Side-chain substitutions in a minibinder against MutT

The target is the 8-oxo-dGTP diphosphatase MutT from the Patescibacteria group.

Target sequence: MFSMKRVAVAVIQHPENGRFLLVSSTSAYGEFTGFLYPPGGEIEEGETKQDALRRELREELDLEIEPIREIAETPGDVEGQITYWWECRVISGELKKSEELDNAGWFLREEMRELNIWPATEAFFREYIDVPRVVKEKEKV

Starting binder sequence: GRAGAGEFWASLSPEERRERYDVLFDFFAAFSAENAELLENIPELKELLFEYRRKANKLFGGREGLTLAELVERRDALYRELKAEAAEIVARQ

In silico complex, binder last:
Amino acid sequence: MFSMKRVAVAVIQHPENGRFLLVSSTSAYGEFTGFLYPPGGEIEEGETKQDALRRELREELDLEIEPIREIAETPGDVEGQITYWWECRVISGELKKSEELDNAGWFLREEMRELNIWPATEAFFREYIDVPRVVKEKEKV
Amino acid sequence: GRAGAGEFWASLSPEERRERYDVLFDFFAAFSAENAELLENIPELKELLFEYRRKANKLFGGREGLTLAELVERRDALYRELKAEAAEIVARQ
């Protein structure tokens, strides 16, 4: 593989009601159109993860955020792809989605059960957010 | 996730997606919880789990459109491989 794709995403839980900030975009290429995930994007050359997160949240959602800590690193679909999941909080701004997003909002973890969630996002939540409270029933073979 | 994966997933109901996700991912979460101390202390085991999560992601996002039964079979094979390799790594400590 000729280059590594590095993506950072902001895991933001609303301090008053516990909802998570999720977005979806219209994909010009039709992969998981309409599926929800935490906002973020590719880390540009010379950019820190924190700076990428601030830039993406400002551009996509008109929010100023504080990146707090890295929660996890997970693989992408191909060798060399990696997603950095960062705990963040909103410092200021009112949520205003950009034209490249078709949805943006605050969702309870329970509500996510009935929504179209990117597979990698659901995996992240199950492993890093739900783990002390939830190991879902296992399918019997 | 490749060309066609989104179309397959869009054809499934939310319940069908949840079933497939449950088959594939709850399993790895349980493995992580059961082996938390070992994963904390053995870098090779962390790397192994990372690799197997990538393999699972490919099954989940695959273009093949597997039936639920086929997905279960593939999941069970991955689990057996993961457990065998994990045991070898632990034995070398």

All structures and binding outcomes here are computed predictions, and none has been measured.

1. Phe50Ile and Arg53Ile change the binder's third helix, where Phe50 rests on target Thr74 and Pro75, and Arg53 lies against Pro75 and forms a salt bridge with target Glu127. The variant is dropped, with weaker predicted binding than the starting design. It cannot be placed reliably on the target. Losing either the aromatic ring or the positive charge could be responsible.

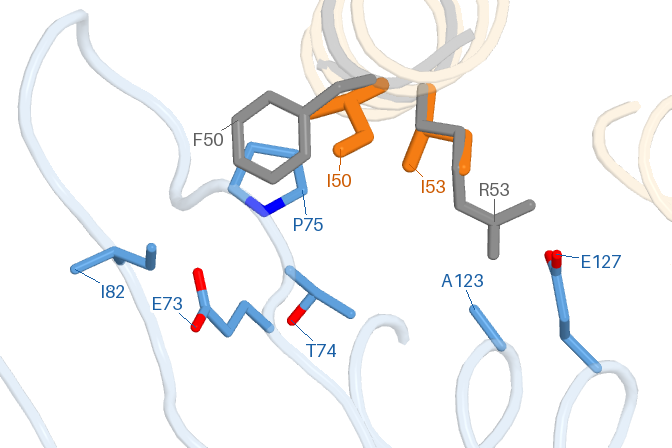
Phe50Ile and Arg53Ile on the earlier design's pose near target Thr74, Pro75 and Glu127, with old side chains gray, new ones orange and target residues blue. Each close-up shows one of several predicted models, with close polar atoms joined by dashes; the text counts only contacts that most of the models share.

2. Arg2Glu replaces a loop residue paired with target Asp77, while Phe50Gln replaces the ring on target Thr74 and Pro75. Engineered into the running best, they greatly loosen predicted binding. Again no dependable pose emerges. Glutamate may repel Asp77, and polar glutamine may cover the proline poorly.

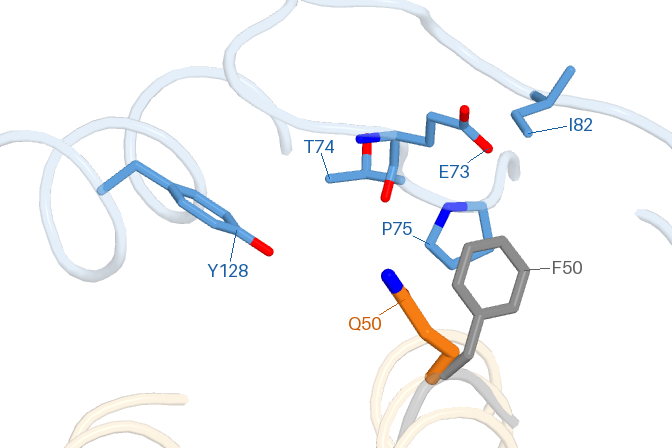
Phe50Gln on the earlier design's pose, near target Thr74, Pro75 and Ile82.

3. Arg18Asn alters a second-helix residue touching target Arg113, and Arg53Met alters the partner of target Pro75 and Glu127. By the model's reckoning, this variant is a far weaker binder than the running best. Its placement is uncertain. Methionine is long but cannot form a salt bridge, which may matter, although Asn18 could also contribute.

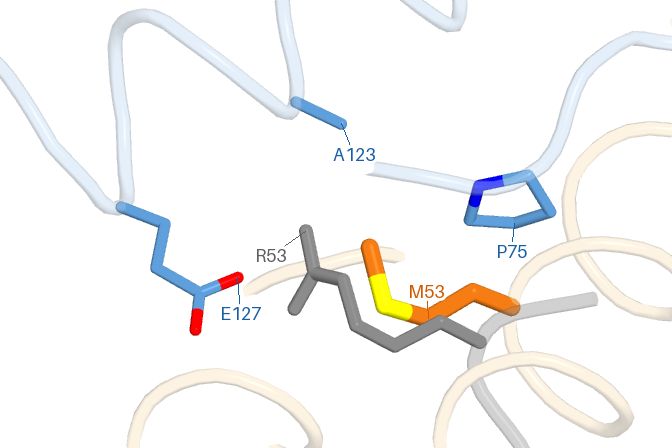
Arg53Met with target Pro75, Ala123 and Glu127.

4. Arg53Lys changes the same partner of target Pro75 and Glu127, while Asn57Phe, a helical turn away, replaces a residue that only grazes target Pro75, Gly76 and Asp77. The variant is predicted to bind far better and becomes the running best. Lys53 retains the arginine's contacts, and Phe57 settles against target Pro75, Gly76, Ala120 and Ala123. The binder shifts, bringing its Phe25 onto target Pro119 and its Ala29 onto target Arg126. Covering a patch of small, nonpolar residues with a ring plausibly explains the gain, but neither substitution is tested alone.

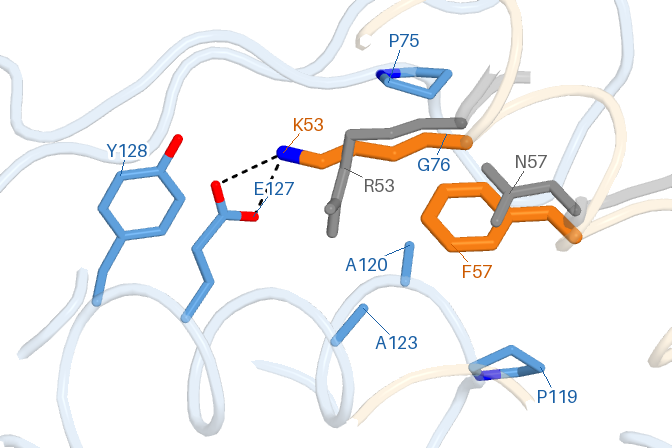
Asn57Phe and Arg53Lys with target Pro75, Gly76, Ala120, Ala123 and Glu127.

5. Arg18Tyr and Tyr21His both lie in the second helix. Arg18 now merely brushes target Arg113 and Arg126, whereas Tyr21 hydrogen-bonds to the backbone of target Ile117 and leans on Glu122. Together the substitutions loosen predicted binding. Tyr18 engages target Arg109, Arg113 and Arg126, and His21 moves to target Ala123, Arg126 and Glu127. These contacts apparently fail to repay the lost bonds from binder Tyr21 to target Ile117 and from the backbone of binder Gly62 to target Glu31.

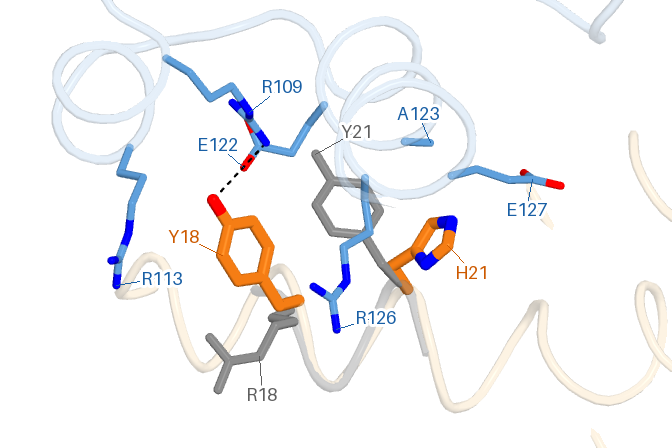
Tyr21His and Arg18Tyr near target Arg109, Arg113, Arg126 and Glu127, with the old binder laid onto the new pose.

6. Gly61Ala adds a methyl group to a binder loop that skims target Glu31 and Phe32. The model rates this variant a weaker binder than the running best. Ala61 meets Phe32, but neighboring Gly62 loses its bond to Glu31. The loop may need glycine's conformational freedom.

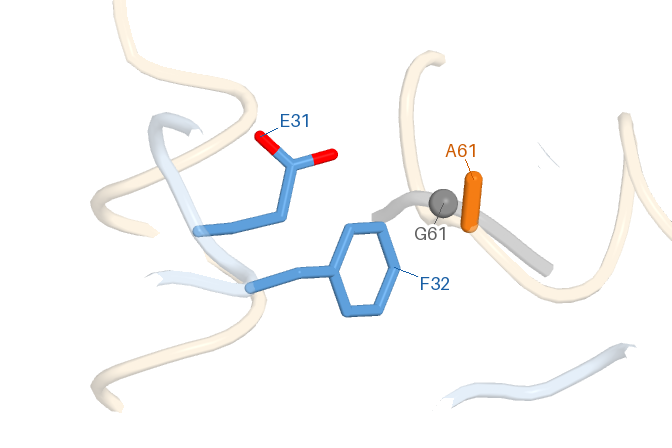
Gly61Ala with target Glu31 and Phe32.

7. Ala5Tyr enlarges a first-helix residue that sits against target Glu31. The variant is dropped, as it is expected to bind worse. Tyr5 reaches target Phe32 and Pro119, but the binder moves, separating its Phe60 from Phe32 and its Gly62 from Glu31. The new ring seems to displace existing contacts.

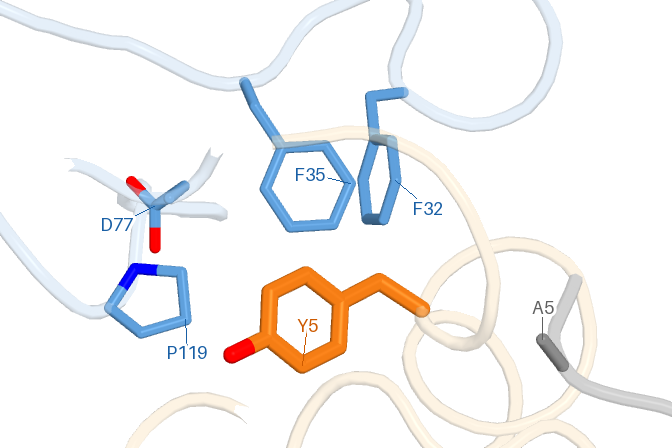
Ala5Tyr near target Phe32, Phe35 and Pro119, with the old binder laid onto the new pose.

8. Asp26Gln neutralizes a second-helix residue that forms a salt bridge with target Arg126. Introduced into the running best, it sharply loosens predicted binding. Gln26 finds no lasting partner, and binder Ala29 also leaves Arg126. Since this substitution stands alone, it is good evidence that the charge pair matters.

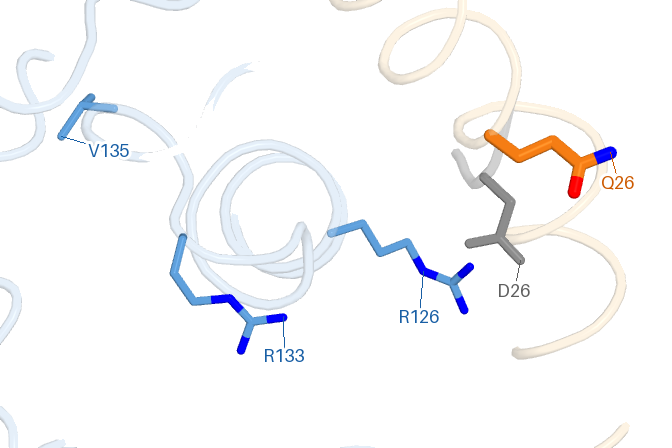
Asp26Gln with target Arg126, Arg133 and Val135.

9. Tyr21Asp replaces the side chain that bonds to the backbone of target Ile117 and lies along Glu122. By the model's reckoning, the variant is a weaker binder than the running best. Asp21 loses the backbone bond and puts a negative charge beside Glu122, and the binder shifts. Shorter reach and repulsion probably both contribute.

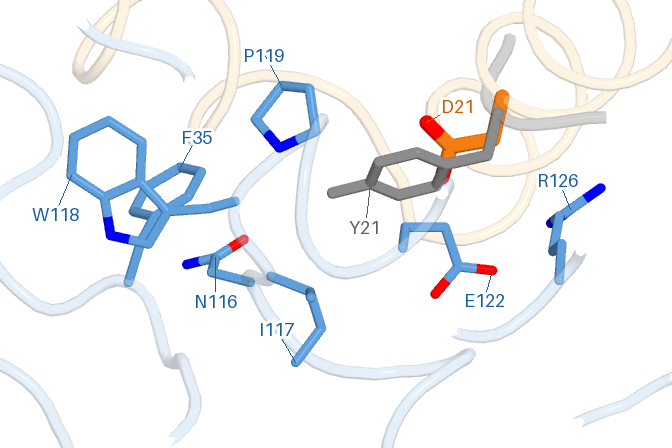
Tyr21Asp with target Ile117, Pro119, Glu122 and Arg126.

10. Phe57Trp enlarges the ring covering target Pro75, Gly76, Ala120 and Ala123. The variant is dropped, with far worse predicted binding. Trp57 keeps most of those partners, exchanging Gly76 for Thr74, but the binder moves and its Phe25 comes off target Pro119 and Ala123. The indole appears too large to share this surface with Phe25.

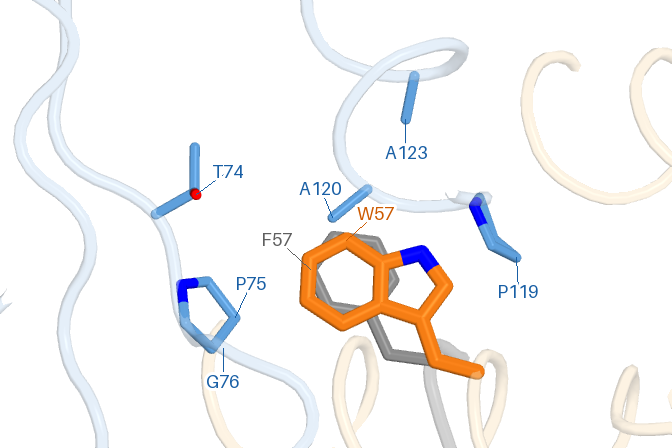
Phe57Trp with target Thr74, Pro75, Gly76, Ala120 and Ala123.

11. Asp26Ala changes the partner of target Arg126, and Phe50Ile changes a ring that now contacts target Thr74, Pro75 and Ile82. In the running best, the pair greatly loosens predicted binding. Neither new residue holds a contact, and the binder adopts a different pose. Losing the Asp26 charge may suffice, so the cost of Ile50 remains unresolved.

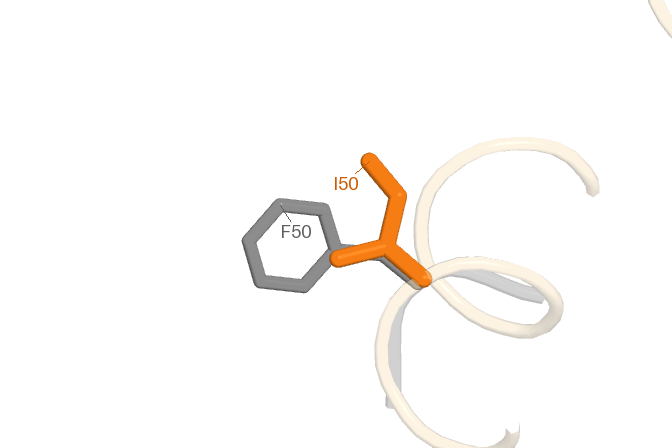
Phe50Ile, with the old binder laid onto the new pose and no target residue near enough to draw.

12. Tyr21Arg and Asp26Gln replace the binder's links to target Ile117 and Glu122 and to target Arg126, respectively. The model makes this variant a much weaker binder than the running best. Arg21 stays against Glu122 and bonds to the backbone of target Leu115, but Gln26 scarcely reaches Arg126, and binder Arg17 loses its bond to target Asn116. Asp26Gln is costly by itself, so Arg21 evidently fails to rescue it.

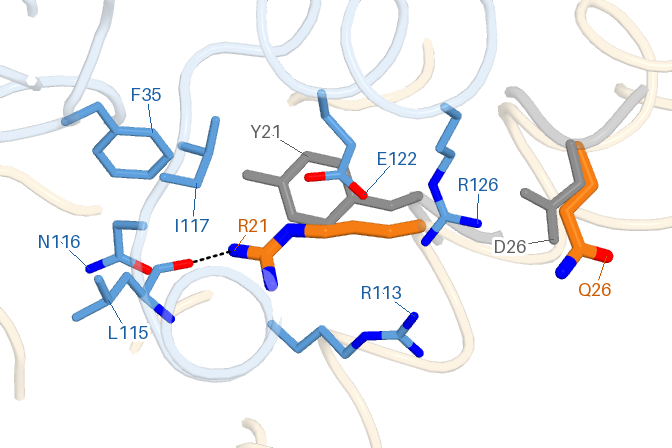
Tyr21Arg and Asp26Gln with target Leu115, Ile117, Glu122 and Arg126.

13. Tyr79Gln changes a fourth-helix residue with no persistent target contact. The variant is dropped, being predicted to bind far worse. Gln79 also stays clear of the target, yet the binder shifts and its Gly62 releases target Glu31. Direct contacts do not explain so large an effect; the tyrosine may support the binder's own fold.

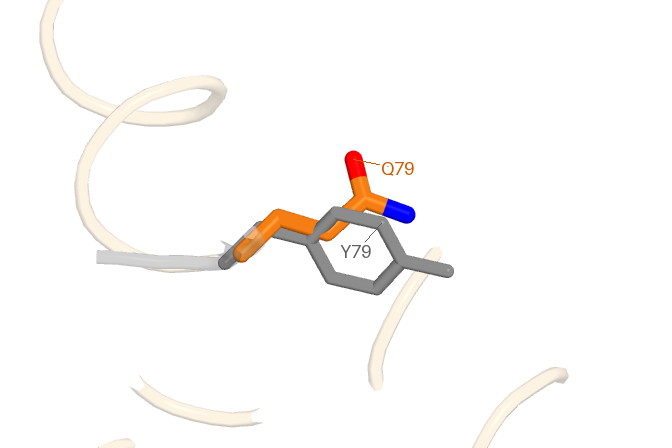
Tyr79Gln, with the old binder laid onto the new pose and no target residue within drawing range.

14. Trp9Ile shrinks a first-helix residue lying against target Glu31 and Phe35. Built into the running best, it loosens predicted binding. Ile9 only grazes target Pro119, and the binder slides, losing contacts from its Phe57, Phe60 and Gly62 to target Gly76, Phe32 and Glu31, respectively. Hydrophobicity alone seems unable to replace the broad indole.

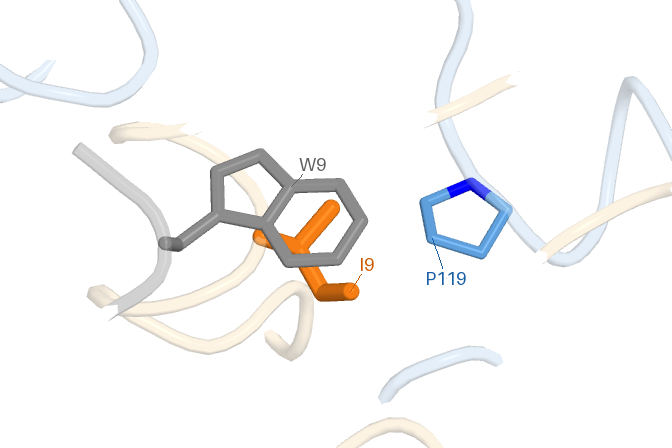
Trp9Ile near target Pro119, with the old binder laid onto the new pose.

15. Arg54Ile replaces a third-helix residue resting on target Pro75, and accompanies Tyr79Gln, away from the interface. By the model's reckoning, the variant is far weaker than the running best. Ile54 still meets Pro75, but the binder shifts. Tyr79Gln alone causes a large loss, so little can be inferred about position 54.

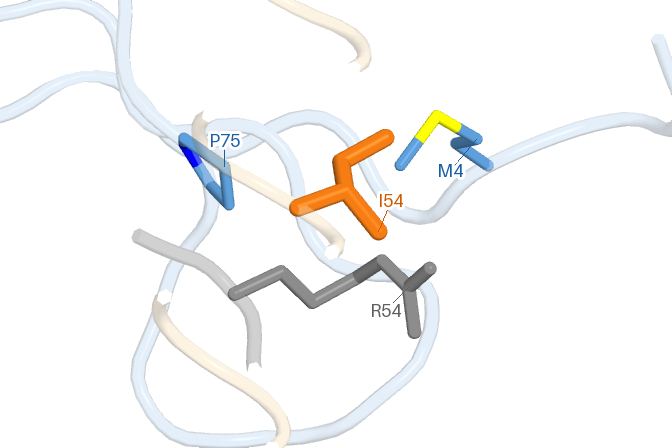
Arg54Ile with target Met4 and Pro75.

16. Trp9Val reduces the side chain on target Glu31 and Phe35, while Ala29Lys lengthens a second-helix residue nestled against target Arg126 and Glu127. The variant is dropped for much poorer predicted binding. Val9 retains only Phe35, and Lys29 hardly engages either of the alanine's partners. Valine may be too small and lysine too long, or repelled by Arg126; their effects cannot be separated.

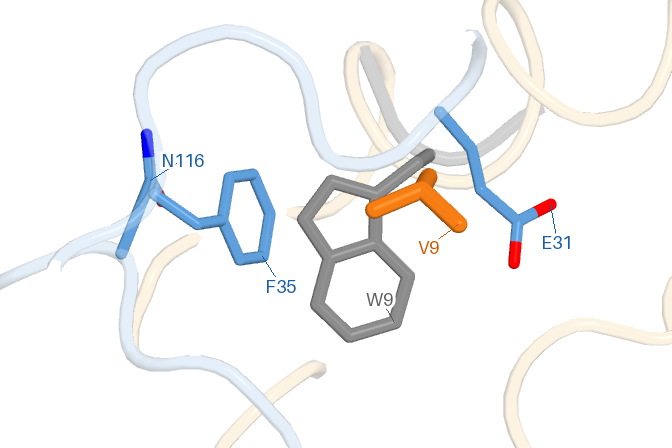
Trp9Val with target Glu31, Phe35 and Asn116.

17. Ala29Val adds branching beside target Arg126 and Glu127, both of which the alanine touches. Engineered into the running best, it loosens predicted binding. Val29 keeps both partners, but binder Phe25, Phe60 and Gly62 lose target Pro119, Phe32 and Glu31, respectively. Extra bulk may hinder close approach, and valine also suits a helix less well than alanine.

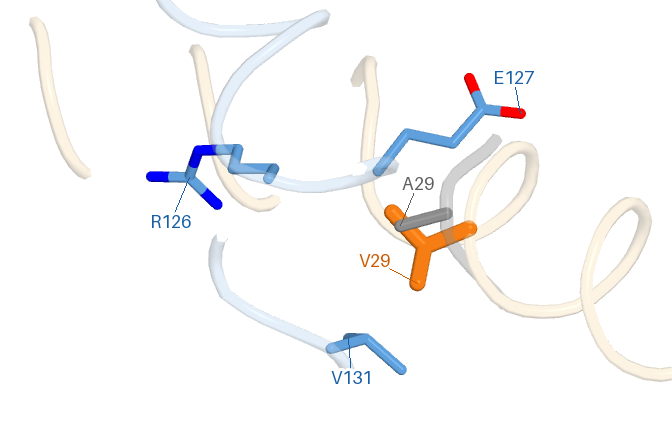
Ala29Val with target Arg126, Glu127 and Val131.

18. Arg17Lys changes a second-helix residue that hydrogen-bonds to target Asn116. The model finds this variant a stronger binder than the running best, and it is carried forward. Lys17 preserves the bond, while binder Trp9 gains its own bond to Asn116 and binder Phe57 reaches target Pro119. The slimmer lysine may leave room for the indole to approach.

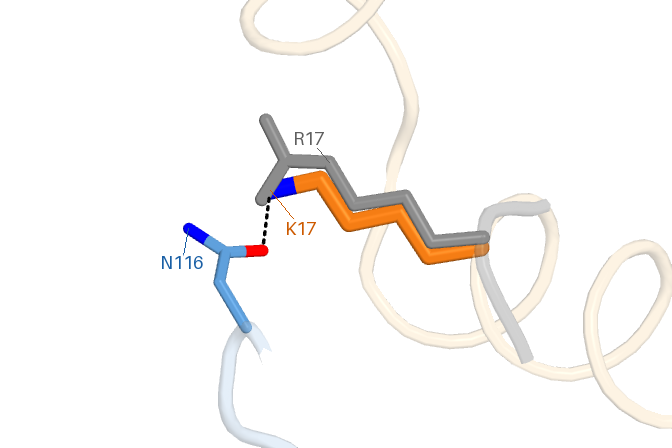
Arg17Lys with target Asn116.

The best design overall carries Arg17Lys, Arg53Lys and Asn57Phe. Its interface is modelled with confidence, and it is predicted to bind far better than the starting design.

Final binder sequence: GRAGAGEFWASLSPEEKRERYDVLFDFFAAFSAENAELLENIPELKELLFEYKRKAFKLFGGREGLTLAELVERRDALYRELKAEAAEIVARQ

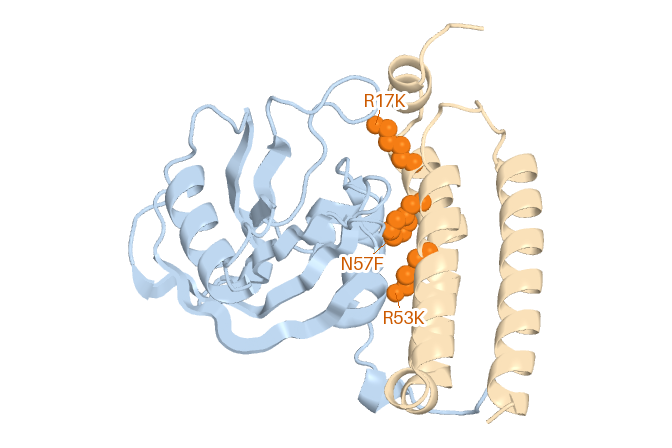
The final complex, with the target pale blue, the binder pale orange and side chains that differ from the start as orange spheres.

Against this target, the predictions favor aromatic rings of the appropriate size over its nonpolar surface. Binder Phe57 covers target Pro75, Gly76, Pro119, Ala120 and Ala123, flanked by binder Phe25 and Phe50. Binder Trp9 and Phe60 meet target Phe35, with Phe60 also touching Phe32.

Around these rings, the predictions favor matched polar partners. Target Arg126 takes acidic side chains at binder positions 22 and 26, with direct evidence for Asp26. Target Glu127 pairs with a positive residue at binder position 53, although that charge is never removed on its own. Binder Tyr21 reaches the backbone of target Ile117, and lysine is preferred to arginine at binder position 17, beside target Asn116.

The predictions disfavor added bulk at binder positions 5, 29 and 61, tryptophan at 57, smaller aliphatic residues at 9, aspartate at 21 and loss of the charge at 26. They also favor keeping binder Tyr79, even though it makes no steady contact with the target.